# Substitutions in a nanobody against a putative tRNA methyltransferase

The target, a putative tRNA (adenine(37)-N6)-methyltransferase: MTAADPTGFTFQPIGYLQTPFADKFGIPRQPTLAPHATGVLKLLPPYDRAEAVRGLEAFSHVWLTFVFHQTAGQWSPTVRPPRLGGNQRIGVFACRSPFRPNPLGLSLVQLRSISTDEGVVLTFSGVDLVDGTPILDIKPYIPYVESQPDARSGFVSGEPARLQVVFSELAEQQCQRYQTRYPELRALIVDVLTQDPRPAYADDPARRYGVRLYTLDVKWRCDGQSAFVESLDSL

The starting nanobody: QLQLVESGGGLVQAGGSLRLSCTASGSSNYMGWFRQGPGKEREFVAYITNLNGYTYYADSVKGRFTISRDNAKNTLYLQMNSLKSEDTAVYYCAAIKYSLVPPYLVWGKGTRVTVSS

Predicted structure:
């Protein structure tokens, strides 16, 4: 029967998502435009049953219900989103901030494959989650039910500009040396940097930035409308 | 189990052309070519992705080699033009298996290319 606090609910992760993103900096704002951001979810026992994913292969896209595990227990009724200049307060329920009462998130990802050879392993593209994110549930995306193309989106507006991505001679050589270990590395760097992952207030063309992908720190700078990849450093 | 079978290797004179093929037993988002010259480490040559047709080439082959694929036949091609003696190597087809992060490569058995001067 009930054994604990009847005012709360306890959930168990069905798995932990593996992704290229060591931390939240650099995660694409439009992950569906970052197809080389691969996610892998190996289901944990007892959820690693082949019958649990039967039929899921007919869907191209799924919802991942996940936990903002790095911010749990930190919330307030209002937040100051950086994309609004940092001076406007909005209600926590009027945004997708991780600093919310129940640190739950939703992510729409493309389902690339399902393997049931050894347990259940799902592969996704266009992931926007930090490596190790706890996944609570998988639910198919159903376009005719869920798509509302005419809906208003409040103060969330406009697709951001895309940067041209240019590699230094050193960075190109490093990408080539990493091709065995990280086969899609160059393409992933392009996917990430073309979406301009600079902090919202950055405007100094001489400032060097880092984005952590896998075990690498990608050093780059932004010069007008181009992202210049300078080097790939081991972490 | 994904299996990769290369073909099209052989002896060719410098300045000549050769086309390699690789047939896969299943689909993969990434397919590419690597090569191993005598006494050298295996090195990257080129890859192509299924998703958007993105291609990437090693500097040593840019402008001379063209990678392509026929997804209906699960076949990867490498057109090699303006061949040089330093292109002599065993050429390996590779594809990605996505069961881990980072994804990892599975390999064919290779096909030998010899460029004579």
């Amino acid at each position: 029967m009930t054994a604990a606090d009847p005012t709360g609910f306890t959930f168990q992760p069905i798995g932990y998502l593996q992704t290229p993103f060591a931390d939240k900096f650099g995660i694409p704002r439009q992950p569906t435009l970052a197809p080389h951001a691969t996610g892998v979810l190996k289901l944990l026992p007892p959820y690693d049953r082949a019958e649990a994913v039967r039929g899921l292969e007919a869907f191209s896209h799924v919802w991942l219900t996940f936990v903002f595990h790095q911010t749990a227990g930190q919330w307030s009724p209002t937040v100051r989103p950086p994309r609004l200049g940092g001076n406007q307060r909005i209600g926590v329920f009027a945004c997708r901030s991780p600093f919310r009462p129940n640190p739950l998130g939703l992510s729409l990802v493309q389902l690339r494959s399902i393997s049931t050879d050894e347990g259940v392993v799902l592969t996704f593209s266009g992931v926007d989650l930090v490596d190790g994110t706890p996944i609570l549930d998988i639910k198919p995306y159903i376009p005719y039910v869920e798509s509302q193309p005419d809906a208003r989106s409040g103060f969330v507006s406009g697709e951001p500009a895309r940067l041209q991505v240019v590699f230094s001679e050193l960075a190109e050589q490093q990408c080539q040396r990493y091709q065995t270990r990280y086969p899609e590395l160059r393409a992933l760097i392009v996917d990430v940097l073309t979406q301009d992952p600079r902090p919202a207030y950055a405007d100094d063309p001489a400032r060097r930035y880092g984005v952590r992908l896998y075990t690498l720190d990608v050093k780059w700078r932004c010069d007008g409308q181009s992202a210049f990849v300078e080097s790939l450093d081991s972490l | 189990q994904l299996q990769l079978v290369e073909s099209g290797g052989g002896l060719v004179q410098a300045g000549g052309s050769l086309r390699l093929s690789c047939t896969a037993s299943g689909s993969s988002n990434y397919m590419g070519w690597f090569r191993q010259g005598p006494g050298k480490e295996r090195e990257f040559v080129a890859y192509i992705t299924n998703l958007n047709g993105y291609t990437y080439y090693a500097d040593s082959v840019k402008g001379r080699f063209t990678i392509s694929r026929d997804n209906a036949k699960n076949t990867l091609y490498l057109q090699m033009n303006s061949l040089k003696s330093e292109d002599t190597a065993v050429y390996y087809c590779a594809a990605i298996k996505y069961s881990l992060v980072p994804p990892y490569l599975v390999w064919g058995k290779g096909t030998r290319v010899t460029v004579s001067s």

The site under study combines a largely polar helical stretch of the target, from Glu169 to Arg186, with neighboring strands and loops. Numbering is sequential along each chain and follows no antibody scheme. All structures and binding effects here are computed predictions, not measurements.

Each design makes one substitution in the incumbent, the best nanobody so far. CDR1, CDR2 and CDR3 are its variable loops.

## 1. Y56R

Binder Tyr56, at the end of CDR2, has no assignable contacts because the starting nanobody cannot be placed reliably on the target. Is Y56R predicted to bind better, worse or the same?

Result: Worse. The Arg56 design has no dependable placement either, so contacts cannot explain the decline. The starting nanobody remains the incumbent.

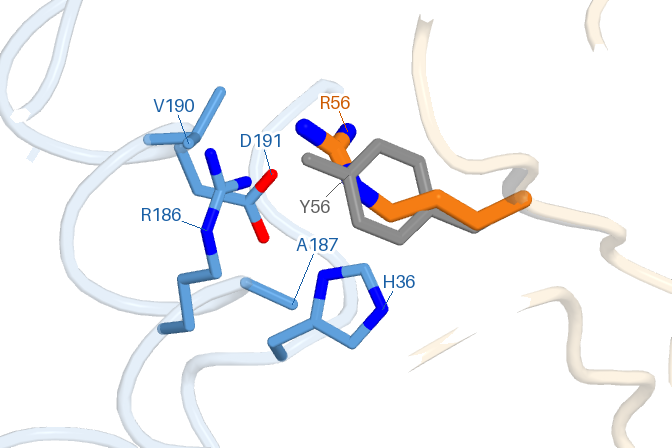
Y56R near target Arg186 and Asp191, with the old binder overlaid on the new pose, the old side chain gray, the new one orange and target residues blue. In every panel, a dashed line is a polar contact in that particular model; the discussion ignores those that don't recur across predictions.

## 2. P103R

Binder Pro103 lies in CDR3, its partners likewise unknown. Is P103R a predicted upgrade over the incumbent?

Result: No, it is a predicted downgrade, and the binding mode stays unresolved. Proline restricts the backbone, so replacing it may loosen a useful loop shape.

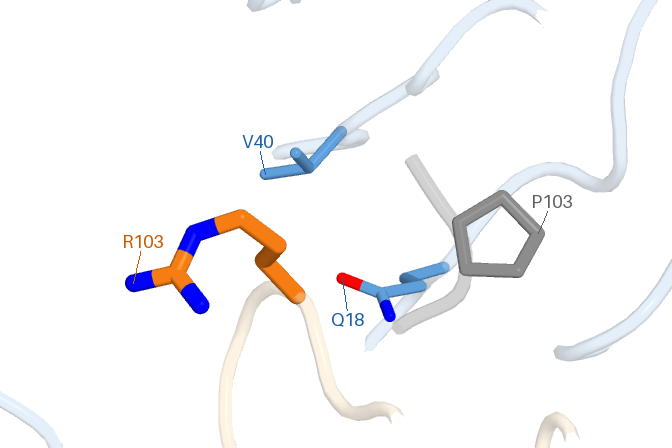
P103R near target Gln18 and Val40, with the old binder overlaid on the new pose.

## 3. S99R

Binder Ser99 is a small polar CDR3 residue with no established contacts. Is S99R expected to enhance or reduce affinity?

Result: It is expected to enhance it, and this design becomes the incumbent. The nanobody now adopts a credible position, with Arg99 hydrogen-bonding to target Ser115. Arginine's length probably reaches a strand that serine cannot.

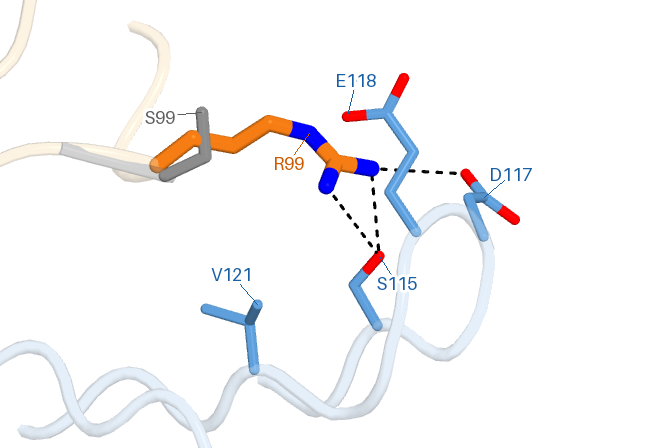
S99R with target Ser115, Asp117, Glu118 and Val121.

## 4. Y56N

In the new incumbent, binder Tyr56 hydrogen-bonds to target Glu172 and rests against target Gln176 and Arg186. Does Y56N gain or lose predicted affinity?

Result: It gains a great deal in the model, making S99R/Y56N the incumbent. Asn56 trades those contacts for a hydrogen bond to target Gln176, while binder Tyr98 stops packing against target Thr123. A compact, neutral amide may suit this polar helix better than tyrosine or arginine, although arginine was tried only without S99R.

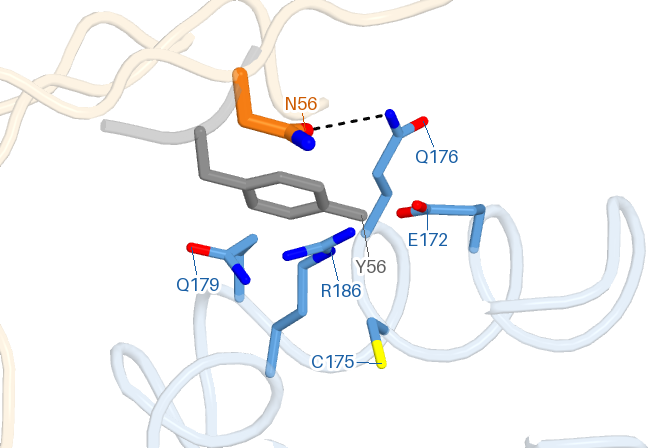
Y56N with target Glu172, Gln176 and Arg186.

## 5. Y47T

Binder Tyr47, at the start of CDR2, leans on target Gln179. Is Y47T a good or bad idea for predicted binding?

Result: A bad idea, as predicted binding drops sharply. The nanobody no longer docks convincingly. Threonine is probably too short to cover the glutamine as the aromatic ring does.

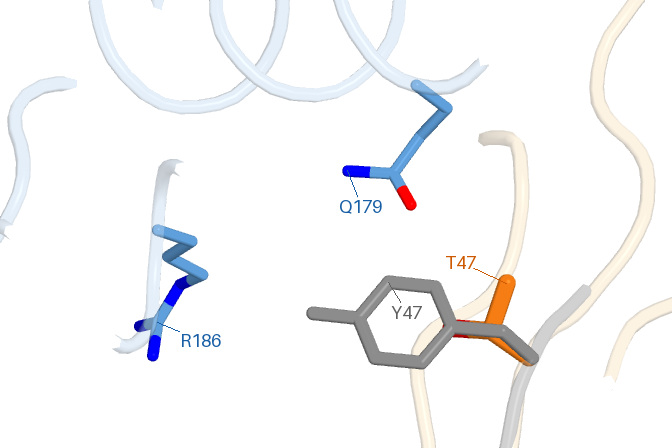
Y47T overlaid on the earlier pose, near target Gln179 and Arg186.

## 6. Y98V

In CDR3, binder Tyr98 lies against target Arg112 and Glu184, hydrogen-bonds to that glutamate and makes a backbone hydrogen bond to target Thr123. At a best estimate, does Y98V strengthen, weaken or preserve binding?

Result: It weakens binding greatly, by the computed estimate, and leaves no trustworthy pose. Valine could in principle keep a backbone bond, so the likelier losses are the ring's broad surface and its hydroxyl.

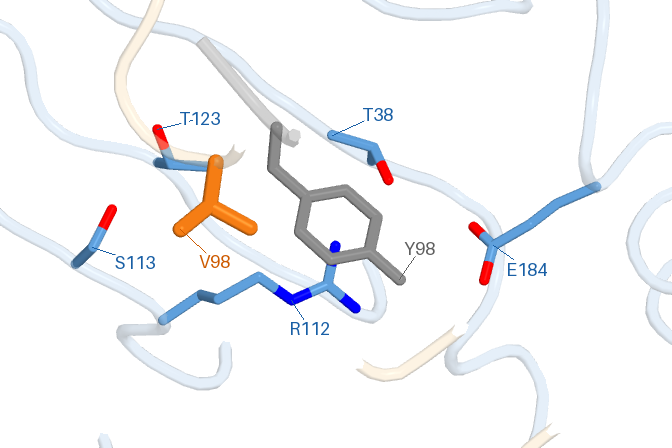
Y98V overlaid on the earlier pose, near target Arg112, Thr123 and Glu184.

## 7. P103L

Binder Pro103 now sits against Thr38 on a target strand. Is P103L predicted to bind better than, worse than or the same as the incumbent?

Result: Far worse, with a placement too uncertain to assign contacts. Both a charged and a hydrophobic replacement fall short here, suggesting that proline's compact, rigid ring is what matters.

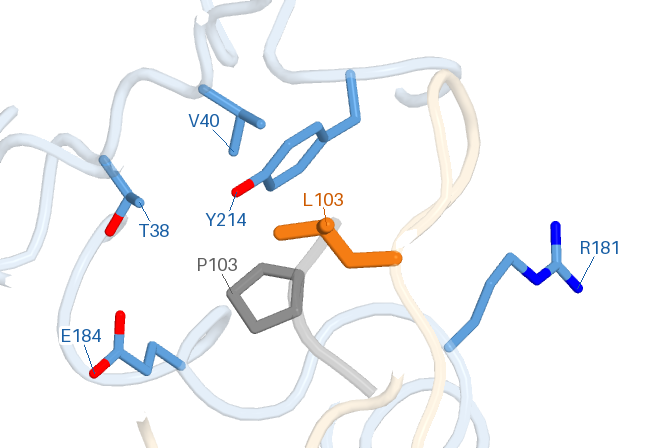
P103L with target Thr38, Val40 and Tyr214.

## 8. Y104E

Binder Tyr104, in CDR3, only grazes target Pro183. Is Y104E an upgrade for modelled binding?

Result: No, it is a large predicted downgrade, and the docking becomes unreliable. So slight a contact does not explain the loss. The ring may support CDR3's own shape, or the new negative charge may be unwelcome near target Glu184.

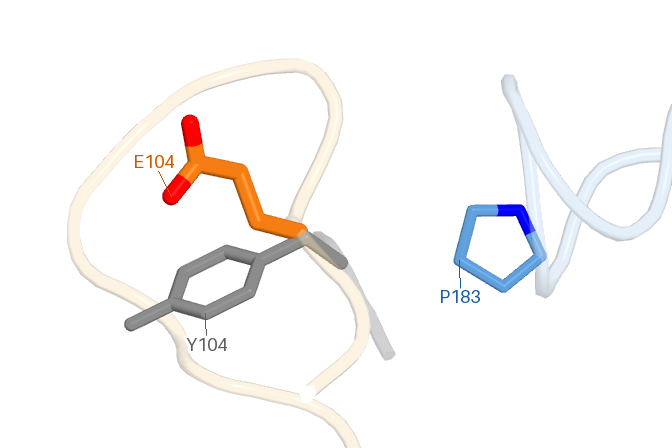
Y104E beside target Pro183.

## 9. Y54W

Binder Tyr54, in CDR2, both packs against and hydrogen-bonds to target Arg186. Is Y54W expected to be affinity-enhancing or affinity-reducing?

Result: It is expected to be strongly reducing, and no clear binding mode survives. Tryptophan is still aromatic, but it is bulkier and lacks the hydroxyl that probably accepts arginine's hydrogen bond.

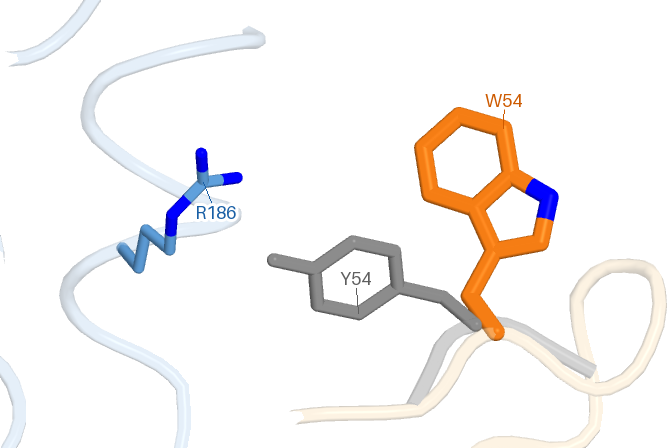
Y54W overlaid on the earlier pose, beside target Arg186.

## 10. N52D

Binder Asn52, also in CDR2, makes no lasting contact with the target. Is N52D a good idea or a bad one for predicted binding?

Result: A good idea, as predicted affinity rises, and S99R/Y56N/N52D becomes the incumbent. Asp52 has no consistent target partner either, so contacts do not explain the gain. An effect on loop shape or longer-range electrostatics is possible.

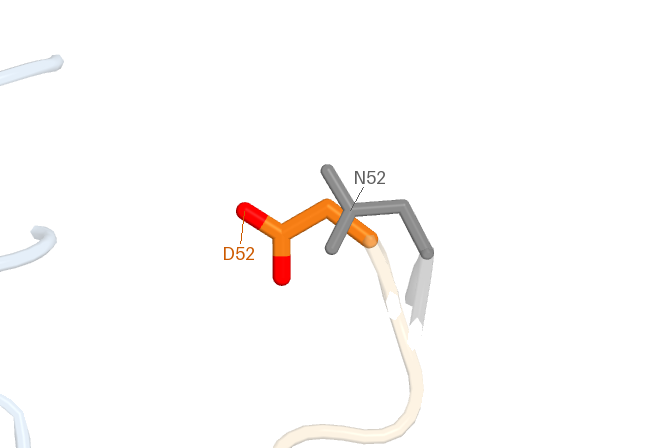
N52D, with no target residue close enough to be drawn.

## 11. Y30S

Binder Tyr30, in CDR1, hydrogen-bonds to target Gln179 and rests on target Pro183. Is Y30S estimated to strengthen, weaken or preserve binding?

Result: It weakens binding, by this prediction, so Tyr30 stays. Ser30 hydrogen-bonds to target Glu184 instead, and binder Tyr47 and Leu105 gain packing against target Glu184 and Thr180, respectively. Binder Asp59 escapes the like charge of target Glu169, but binder Asn56 loses its bond to target Gln176. The interface seems to shift, with gains that do not repay the lost ring and bonds.

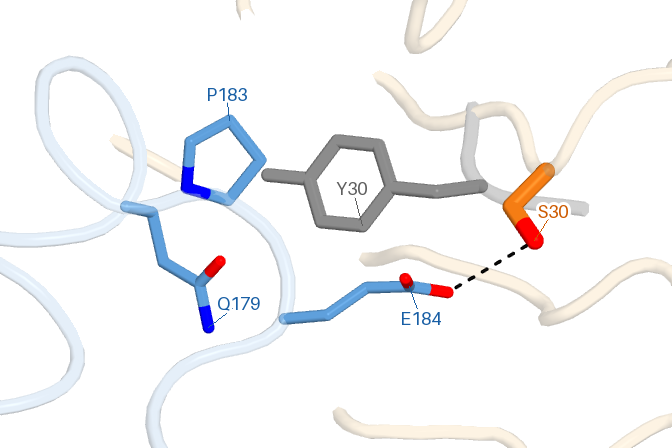
Y30S with target Gln179, Pro183 and Glu184.

## 12. V101G

Binder Val101, in CDR3, nestles among target Gln18, Thr19, Pro20, Thr38, Gly39, Val40 and Tyr214. Does V101G gain or lose computed affinity?

Result: It loses heavily in the prediction, and the nanobody's position becomes doubtful. Lacking a side chain, glycine probably leaves this pocket empty while making the loop more flexible.

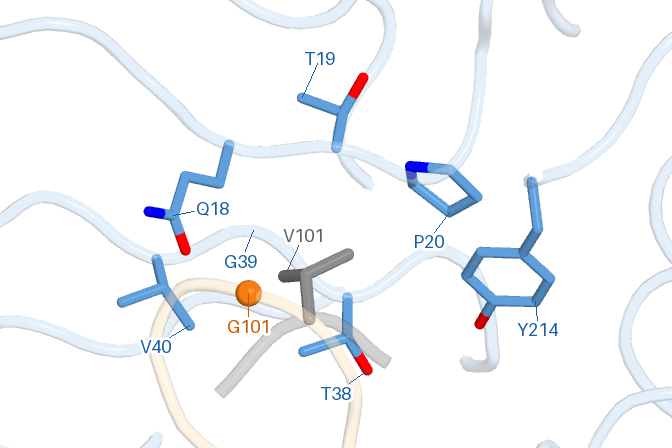
V101G overlaid on the earlier pose, among target Gln18, Pro20, Thr38, Val40 and Tyr214.

## 13. P102E

Binder Pro102, next along CDR3, presses against target Tyr182 and Tyr214. Is predicted binding better, worse or the same with P102E?

Result: Far worse, and no reliable complex emerges. Proline packs well against aromatic rings, whereas glutamate likely brings a poorly accommodated charge and removes a backbone restraint.

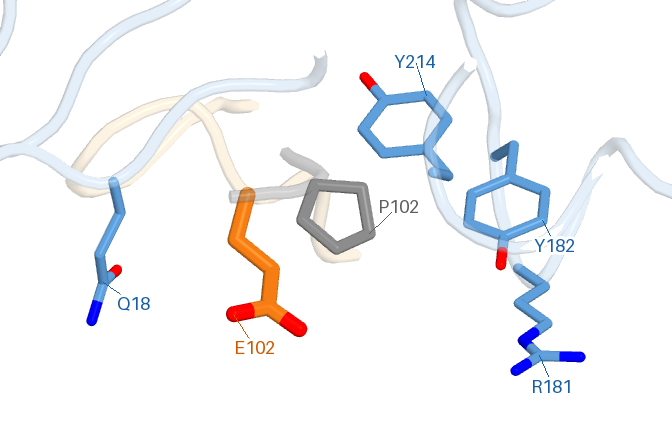
P102E overlaid on the earlier pose, near target Tyr182 and Tyr214.

## 14. Y30L

Binder Tyr30 still hydrogen-bonds to target Gln179 and touches target Pro183. Is Y30L a predicted upgrade over the incumbent?

Result: No, it is a steep predicted downgrade, and Leu30's contacts cannot be assigned. Leucine offers bulk without a hydroxyl, and serine a hydroxyl without bulk, so the position appears to need both. Serine's milder loss hints that hydrogen bonding matters more.

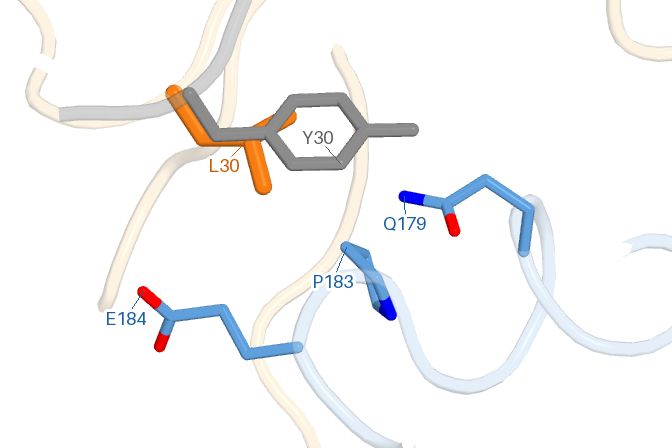
Y30L with target Gln179, Pro183 and Glu184.

## The final design and what the target wants

The best design is N52D/Y56N/S99R. It is predicted to bind far better than the starting nanobody, with moderate confidence in its modelled interface.

Its sequence: QLQLVESGGGLVQAGGSLRLSCTASGSSNYMGWFRQGPGKEREFVAYITNLDGYTNYADSVKGRFTISRDNAKNTLYLQMNSLKSEDTAVYYCAAIKYRLVPPYLVWGKGTRVTVSS

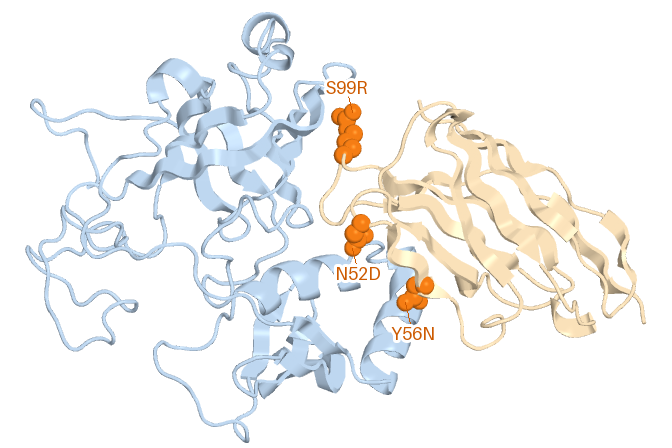
The whole final complex, with the target pale blue, the binder pale orange and the N52D/Y56N/S99R side chains as orange spheres.

In CDR3, the predictions favor a compact hydrophobic Val101 in the pocket around target Pro20 and Val40, followed by rigid Pro102 and Pro103. They also favor binder Tyr98 against target Arg112 and Glu184, and a long hydrogen-bond donor, Arg99, reaching target Ser115.

Along the helical stretch, they favor binder tyrosines at positions 30 and 47 against target Gln179, another at 54 against target Arg186, and a small amide at 56 for target Gln176. Binder Asp52 and Tyr104 are preferred despite little or no direct contact. Binder Phe34, Phe44, Leu51, Tyr57, Asp59, Ile96 and Leu105 also touch the target but remain untested.

The predictions argue against shrinking binder Tyr30, Tyr47, Tyr98 or Val101, enlarging Tyr54, replacing either CDR3 proline, or introducing arginine at 56 or glutamate at 104.